# Antibody Fv variants against phosphocarrier protein NPr

The target was the phosphocarrier protein NPr from Pseudomonadota.

Target sequence: MTPTKQKLKIVNIKGLHARASAKLVEVVESFDAEATVSHDGQSANADSIMGLLMLAASNGSIIEVETRGPDADALGHAIAALVADKFGEGD

Starting Fv, with heavy (HC) and light (LC) chains each numbered sequentially: VH: QVQLQESGPGLVKPSETLSLTCTVSGFSVTVNIWHWVRQAPGKGLEWLGVIIGGEEATYNTPFTSRLTISVDTSKNQFSLKLSSVTAADTAVYYCARDDDGAFDHWGQGTLVTVSS VL: EIVLTQSPDFQSVTPKEKVTITCRASQSMSNYLHWYQQKPDQSPKLLIKHATTLESGIPSRFSGSGSGTDFTLTINSLEAEDAATYYCQQDKNLPLTFGQGTKLEIK

Backbone model:
């Protein structure tokens, strides 16, 4: 079980706002793994809606995502896909 | 030491706007995360919304069309406006500070009665 | 929306007894669950953060346990001043929600 670490660019117009953050939490909870999201020197557990909102990651921001646990690779891929899909927002 | 105090009219007429202000001392309003919570007489606690970073507010679903939470940095205050009120909005209104998802500081609460 | 269901709704208890209040969540919450005490005509007071962490200034007779969906607040050797309504609250998901409350009366 190898931790993953990647940088992802926020591409949806509203960024990591309440709805996007809720979708990220849902994805994290569907895997047997954990994730930490960092932005501008602040970090939050990706299963914490209040933590994610506090990061204030806007459109164009670079976030760093670290995944750990049995499904770390699968979760890392799913998070990258979610971010690339603009959190399902039709911008 | 952090202190919160709600202020505003205690009586509001139906269909009008309920407006409350929370005055914050001991911390800058732009540094922390601030919530509004209410409690109807004899009932439990209901979360209304949060303002983060002094600018972005998120509201509980039933209130998204009627509720505005905002910050006045020059007065170190944050505010609640609830439009089109009815008797169901009669409650004690609390402002509160977020501490890692829990509410560690609360104002004293202010009763707002909606009466025709 | 995560629903928190407390048990019991009401309990009449004798001083010095051990009291247990439960909070059950409709979804798994890890430890994103907090406990408050509210006395009549007062604001809620934070007792326990993150299921088990006692807030500074709270008497050690209060403790919290549990994770996931089942959480417990315990008062060892109840005192008369503990007569109050107790609420659990989650911050796992928006909207933030509270349990319906558990009222303790001293007999």
């Amino acid at each position: 079980m190898t931790p993953t670490k990647q940088k992802l660019k926020i591409v949806n117009i509203k960024g990591l706002h309440a709805r996007a953050s809720a979708k990220l939490v849902e994805v994290v909870e569907s895997f047997d793994a954990e994730a930490t999201v960092s932005h501008d020197g602040q970090s939050a557990n990706a299963d914490s809606i209040m933590g994610l909102l506090m990061l204030a990651a806007s459109n164009g921001s670079i976030i760093e995502v670290e995944t750990r646990g049995p499904d770390a690779d699968a979760l890392g891929h799913a998070i990258a896909a979610l971010v690339a899909d603009k959190f399902g927002e039709g911008d | 030491q952090v202190q919160l105090q709600e202020s505003g009219p205690g009586l509001v007429k139906p269909s009008e706007t309920l407006s409350l202000t929370c005055t914050v001392s001991g911390f800058s309003v732009t540094v922390n995360i601030w919530h509004w919570v209410r409690q109807a007489p004899g009932k439990g606690l209901e979360w209304l919304g949060v303002i983060i970073g002094g600018e972005e507010a998120t509201y509980n679903t039933p209130f998204t069309s009627r509720l505005t939470i905002s910050v006045d940095t020059s007065k170190n205050q944050f505010s609640l406006k609830l439009s089109s009120v009815t008797a169901a909005d009669t409650a004690v209104y609390y402002c509160a500070r977020d501490d890692d998802g829990a509410f560690d500081h609360w104002g004293q609460g202010t009763l707002v009665t909606v009466s025709s | 929306e995560i629903v928190l269901t407390q048990s019991p709704d009401f309990q009449s208890v004798t001083p010095k007894e051990k009291v247990t209040i439960t909070c059950r969540a409709s979804q798994s919450m890890s430890n994103y669950l907090h406990w408050y005490q509210q006395k009549p005509d007062q604001s809620p007071k934070l007792l326990i953060k993150h299921a088990t962490t006692l807030e500074s200034g709270i008497p050690s007779r209060f403790s919290g346990s549990g994770s996931g969906t089942d959480f417990t607040l315990t008062i060892n050797s109840l005192e008369a001043e503990d007569a109050a309504t107790y609420y659990c609250q989650q911050d796992k998901n928006l909207p933030l929600t509270f349990g319906q409350g558990t009222k303790l009366e001293i007999k």

All structures and changes in binding were computed, and none was checked by experiment.

(1) HC Ile33 to Val with LC Asp91 to Leu was predicted to destabilize the complex, so the starting design remained the current lead. HC Ile33 had rested against NPr Met50 and Met54, while LC Asp91 had only grazed NPr Ile49 and Met50. The variant could not be placed reliably, and neither substitution could be singled out.

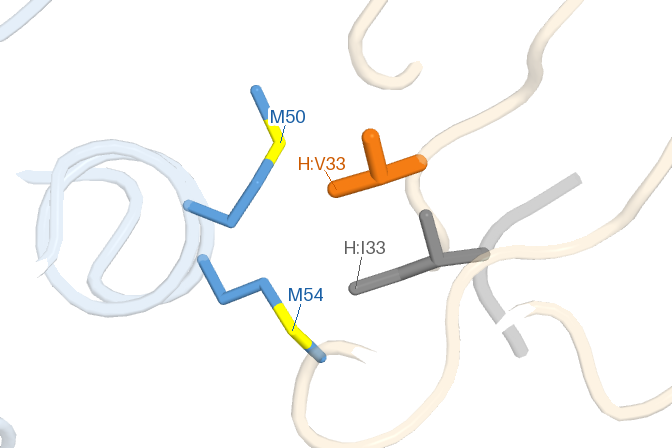
HC Ile33 to Val beside NPr Met50 and Met54, with the old side chain gray, the new one orange and target residues blue. Each close-up shows one of several predicted models, with close polar atoms joined by dashes; only those that persist from model to model count as bonds in the text.

(2) LC Tyr32 to Asn with LC Lys92 to Asn gave a poorer predicted binder. The tyrosine had hydrogen-bonded to NPr Asp47 and lain against Ser48; the lysine had formed a salt bridge with NPr Glu29 and a hydrogen bond to the Asp47 backbone. Asparagine may have been too short for these partners, although the new geometry was uncertain.

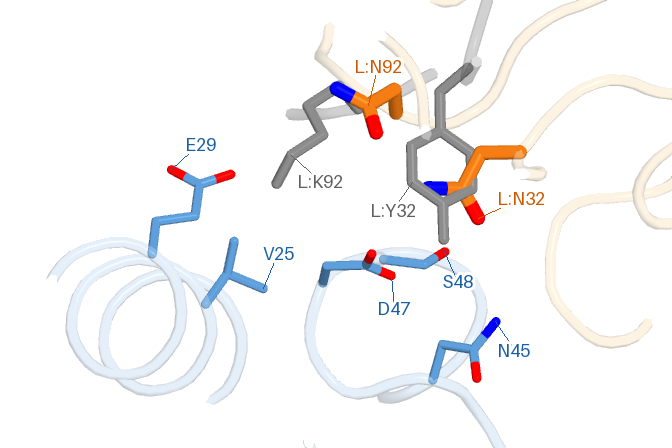
LC Tyr32 to Asn and LC Lys92 to Asn, with NPr Glu29, Asp47 and Ser48.

(3) LC Leu94 to Lys was computed to be unfavorable. Leucine had made a nonpolar contact with NPr Ile49. No dependable pose emerged for the variant, but a charge beside that hydrophobic side chain was plausibly costly.

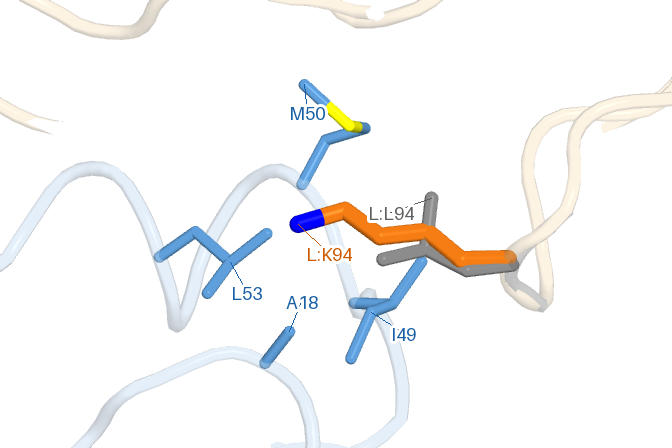
LC Leu94 to Lys, overlaid on the earlier design's pose, with NPr Ala18, Ile49, Met50 and Leu53.

(4) HC Gly53 to Lys was predicted to stabilize the complex greatly, and the variant became the current lead. Glycine had made no lasting contact from this CDR-H2 position. Lysine hydrogen-bonded to the backbone of NPr Met54 and lay along Met54 and Ala56, while HC Ile33 gained contact with NPr Leu53. A long aliphatic chain ending in a hydrogen-bond donor apparently suited this helix end and its adjoining loop.

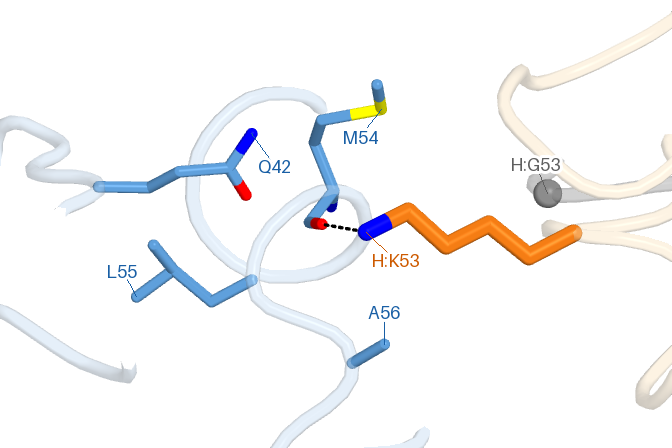
HC Gly53 to Lys, with NPr Met54, Leu55 and Ala56.

(5) HC Glu56 to Arg was predicted to be very harmful. Arginine traded contact with NPr His17 for hydrogen bonds to the backbone of NPr Lys14 and Leu16, and HC Ile33 lost NPr Leu53. The new bonds apparently did not compensate for the lost packing or the reversed charge.

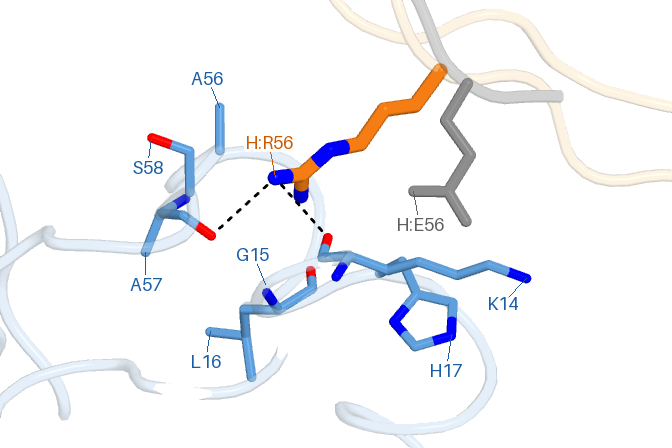
HC Glu56 to Arg, with NPr Lys14, Leu16 and His17.

(6) LC Asp91 to Gly was computed to be favorable and was carried forward. In the current lead, this CDR-L3 aspartate had pressed against NPr Met50, whereas glycine only brushed NPr Ile49. In CDR-H3, HC Asp98 now met NPr Met50 and HC Asp100 hydrogen-bonded to NPr Ser48. Removing a carboxylate from a nonpolar patch may have lowered the cost of shedding water and let that loop settle.

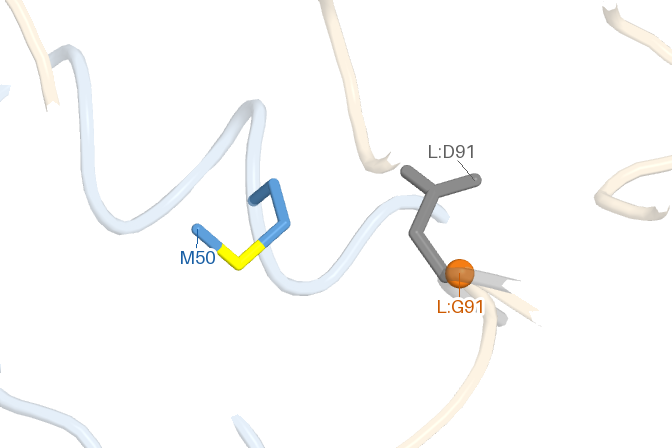
LC Asp91 to Gly, with NPr Met50.

(7) HC Glu56 to Gln with HC Asp100 to Ala produced a poorer predicted binder. Glutamine kept the contact with NPr His17, but alanine gave up the hydrogen bond to NPr Ser48, and HC Asp98 left NPr Met50. These losses hinted at the alanine, though neither substitution was tested alone.

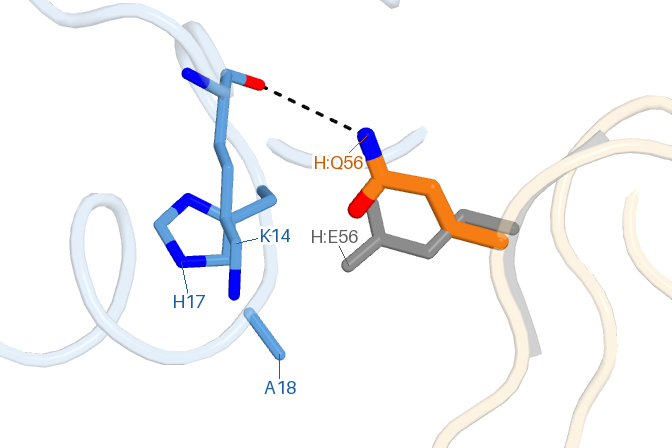
HC Glu56 to Gln, with NPr Lys14, His17 and Ala18.

(8) HC Lys53 to Ala with HC Glu56 to Tyr was predicted to destabilize the complex severely. Alanine lost the lysine's packing and backbone hydrogen bond at NPr Met54, tyrosine scarcely reached NPr His17, and HC Ile33 lost NPr Leu53. This fitted the value of lysine in variant 4, but the tyrosine may also have contributed.

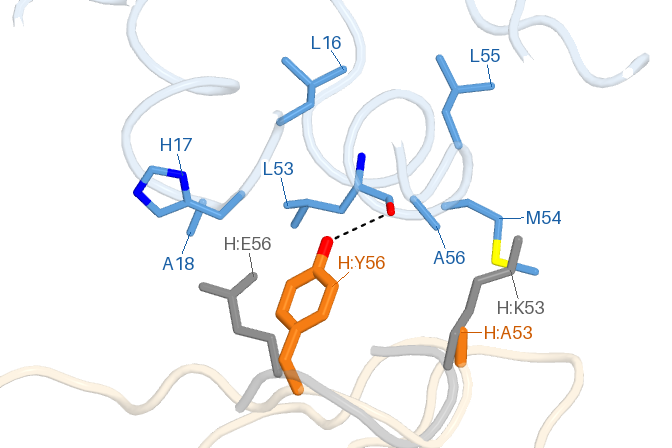
HC Lys53 to Ala and HC Glu56 to Tyr, with NPr His17, Leu53, Met54 and Ala56.

(9) LC Lys92 to His was predicted to be harmless but offered no gain and was not kept. Histidine replaced the salt bridge to NPr Glu29 with a hydrogen bond, retained the bond to the Asp47 backbone, and added contact with NPr Val25 and a backbone bond to Ile49. LC Ser30 and Asn93 engaged NPr Asp47 and Ala22, respectively, while HC Ile33 lost NPr Leu53. The salt bridge thus seemed replaceable when other polar contacts took over.

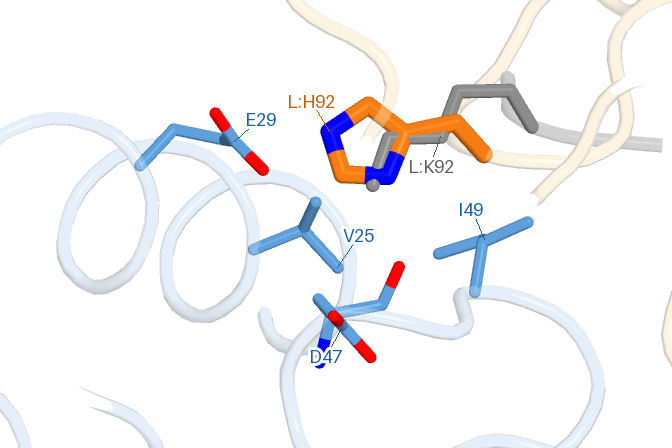
LC Lys92 to His, with NPr Val25, Glu29, Asp47 and Ile49.

(10) HC Asp98 to Phe was computed to be strongly unfavorable. The ring reached NPr Met54 as well as Met50, but HC Ile33 lost NPr Met50 and Leu53, and HC Lys53 lost its backbone hydrogen bond. Although HC Lys53 gained NPr Ala56 and LC Lys92 gained NPr Ser48, the added bulk probably displaced more valuable interactions.

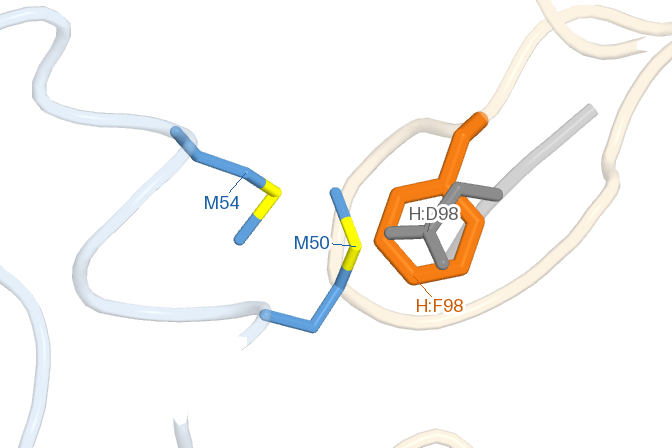
HC Asp98 to Phe, with NPr Met50 and Met54.

(11) HC Ile52 to Leu with LC Lys92 to Asn made a much poorer predicted binder. Isoleucine had sat against NPr Leu53, and lysine had linked NPr Glu29 and Asp47. With no trustworthy pose, altered branching could not be separated from the loss of lysine's reach and charge.

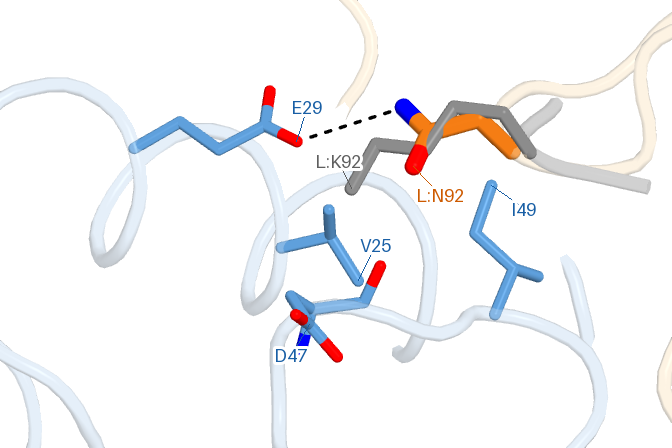
LC Lys92 to Asn, with NPr Val25, Glu29, Asp47 and Ile49.

(12) HC Ile33 to Arg with HC Val50 to Glu was predicted to be very harmful. Isoleucine had covered NPr Met50, Leu53 and Met54, and valine had skimmed NPr Met50. The variant's placement was uncertain, but charged groups were probably ill suited to this hydrophobic helix face.

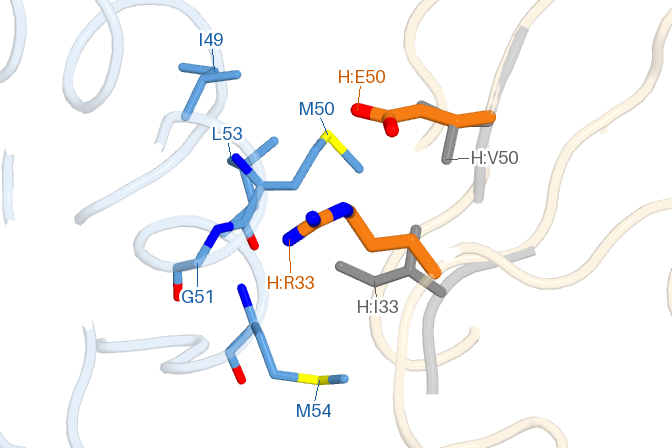
HC Ile33 to Arg and HC Val50 to Glu, overlaid on the earlier design's pose, with NPr Met50, Leu53 and Met54.

(13) LC Tyr32 to Arg was predicted to destabilize the complex. Arginine formed a salt bridge with NPr Asp47 and still touched Ser48, but lacked the ring's packing against Asp47. Charged groups are well solvated by water, so the ion pair may have been worth less than tyrosine's combined packing and hydrogen bonding.

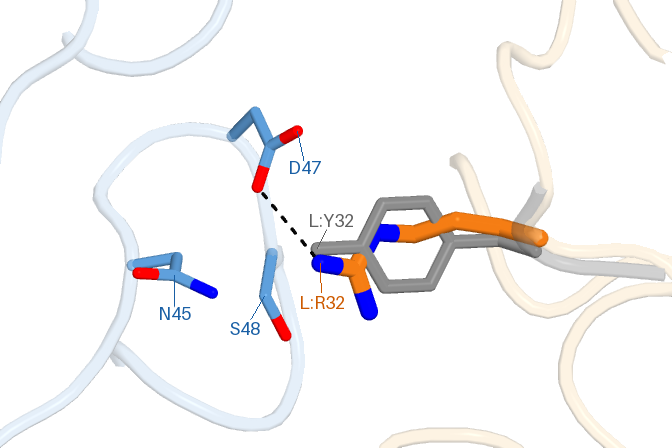
LC Tyr32 to Arg, with NPr Asn45, Asp47 and Ser48.

(14) LC Leu94 to Trp was computed to be unfavorable. Where leucine had met only NPr Ile49, tryptophan also reached NPr Ala18, Met50 and Leu53 and hydrogen-bonded to the Ala18 backbone. HC Ile33 lost NPr Leu53, suggesting crowding, but variant 9 had tolerated that loss, so the contacts did not fully explain the result.

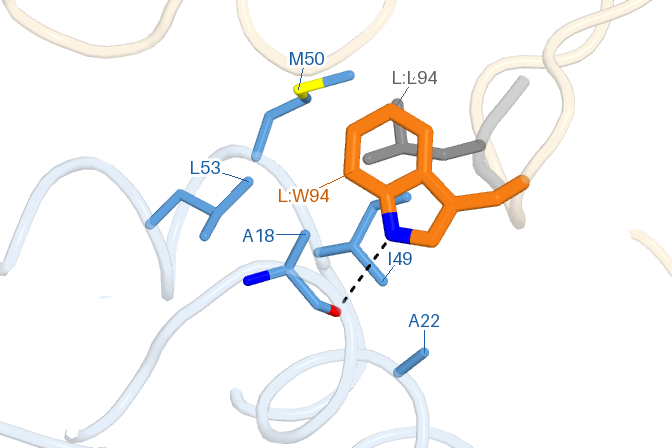
LC Leu94 to Trp, with NPr Ala18, Ile49, Met50 and Leu53.

(15) LC Lys92 to Phe yielded a far poorer predicted binder. The ring lay against NPr Val25 and Glu29 without lysine's polar bonds to Glu29 and Asp47. LC Ser28 bonded to NPr Glu29 instead, LC Asn93 met NPr Ala22, and HC Ile33 lost NPr Leu53. The contrast with histidine suggested that a ring here needed to hydrogen-bond.

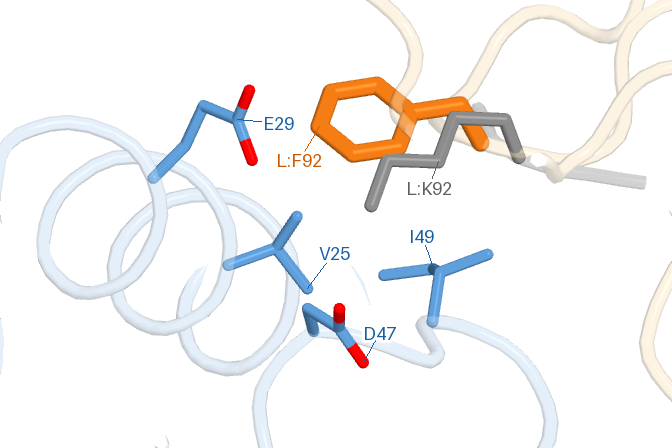
LC Lys92 to Phe, with NPr Val25, Glu29, Asp47 and Ile49.

(16) HC Thr58 to Val with LC Asn93 to Gln was predicted to be helpful, and both entered the current lead. Valine touched NPr Ala18 more lightly than threonine had, and glutamine, like asparagine, only grazed NPr Ile49. Elsewhere, HC Lys53 gained NPr Ala56, HC Glu56 gained NPr Ala18, and HC Asp100 bonded to the NPr Gly51 backbone, while LC Leu94 left NPr Ile49. The benefit may have come from a small shift of the interface and could not be assigned to either substitution.

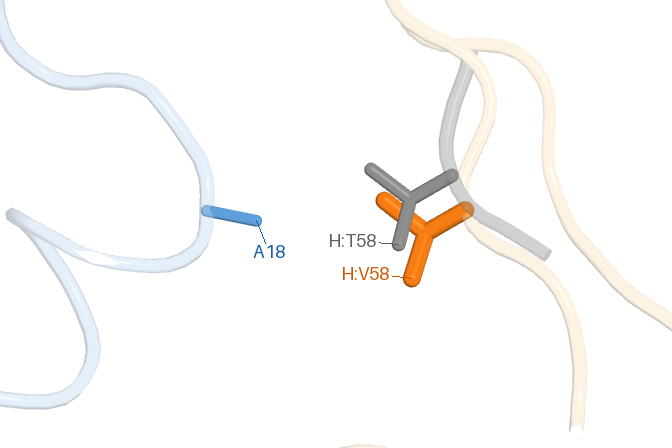
HC Thr58 to Val, with NPr Ala18.

(17) HC Ile33 to Pro with LC Tyr32 to Arg was computed to be strongly unfavorable. Proline kept NPr Met50 and Met54 but missed Leu53, while arginine formed a salt bridge and a backbone hydrogen bond with NPr Asp47. HC Val58 and LC Leu94 gained packing, but HC Asp100 and LC Lys92 lost their bonds to the NPr backbone. Arginine alone had been unfavorable in variant 13, and proline may have added strain in CDR-H1.

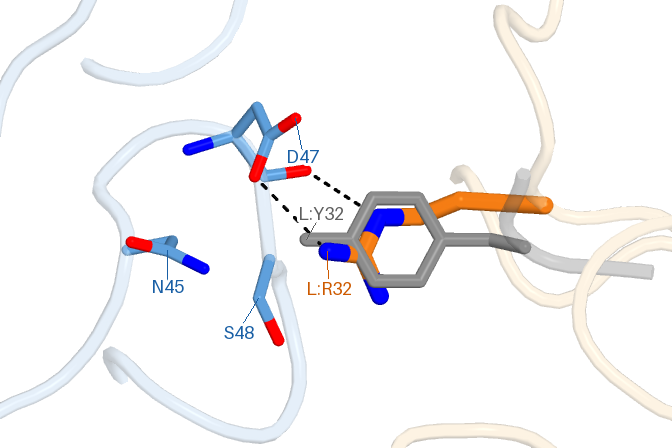
LC Tyr32 to Arg, with NPr Asn45, Asp47 and Ser48.

Variant 16 was the best overall, a far better predicted binder than the start, with a confidently modelled interface. It carried HC Gly53 to Lys, HC Thr58 to Val, LC Asp91 to Gly and LC Asn93 to Gln.

Final Fv: VH: QVQLQESGPGLVKPSETLSLTCTVSGFSVTVNIWHWVRQAPGKGLEWLGVIIKGEEAVYNTPFTSRLTISVDTSKNQFSLKLSSVTAADTAVYYCARDDDGAFDHWGQGTLVTVSS VL: EIVLTQSPDFQSVTPKEKVTITCRASQSMSNYLHWYQQKPDQSPKLLIKHATTLESGIPSRFSGSGSGTDFTLTINSLEAEDAATYYCQQGKQLPLTFGQGTKLEIK

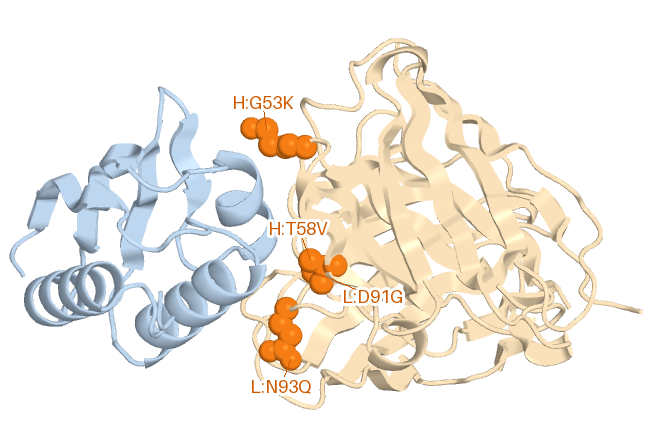
The final complex, with NPr pale blue, the Fv pale orange and side chains that differ from the start as orange spheres.

The predictions favored aliphatic cover for NPr Met50, Leu53 and Met54, supplied by HC Ile33 and Ile52, with glycine at LC 91 and the compact aspartate at HC 98. Around that patch they favored polar side chains: HC Lys53 for the NPr Met54 backbone, HC Glu56 for NPr His17 and Ala18, and HC Asp100 for NPr Ser48 and Gly51. NPr Asp47 and Glu29 were best served by LC Tyr32 and a hydrogen-bond donor, lysine or histidine, at LC 92. HC Val58 and LC Gln93 were supported only as a pair.

The predictions argued against new charges facing the hydrophobic patch, large rings at HC 98 or LC 94, a nonpolar ring at LC 92, and arginine at HC 56 or LC 32. Extra contacts at one position often failed to help when established contacts were lost elsewhere.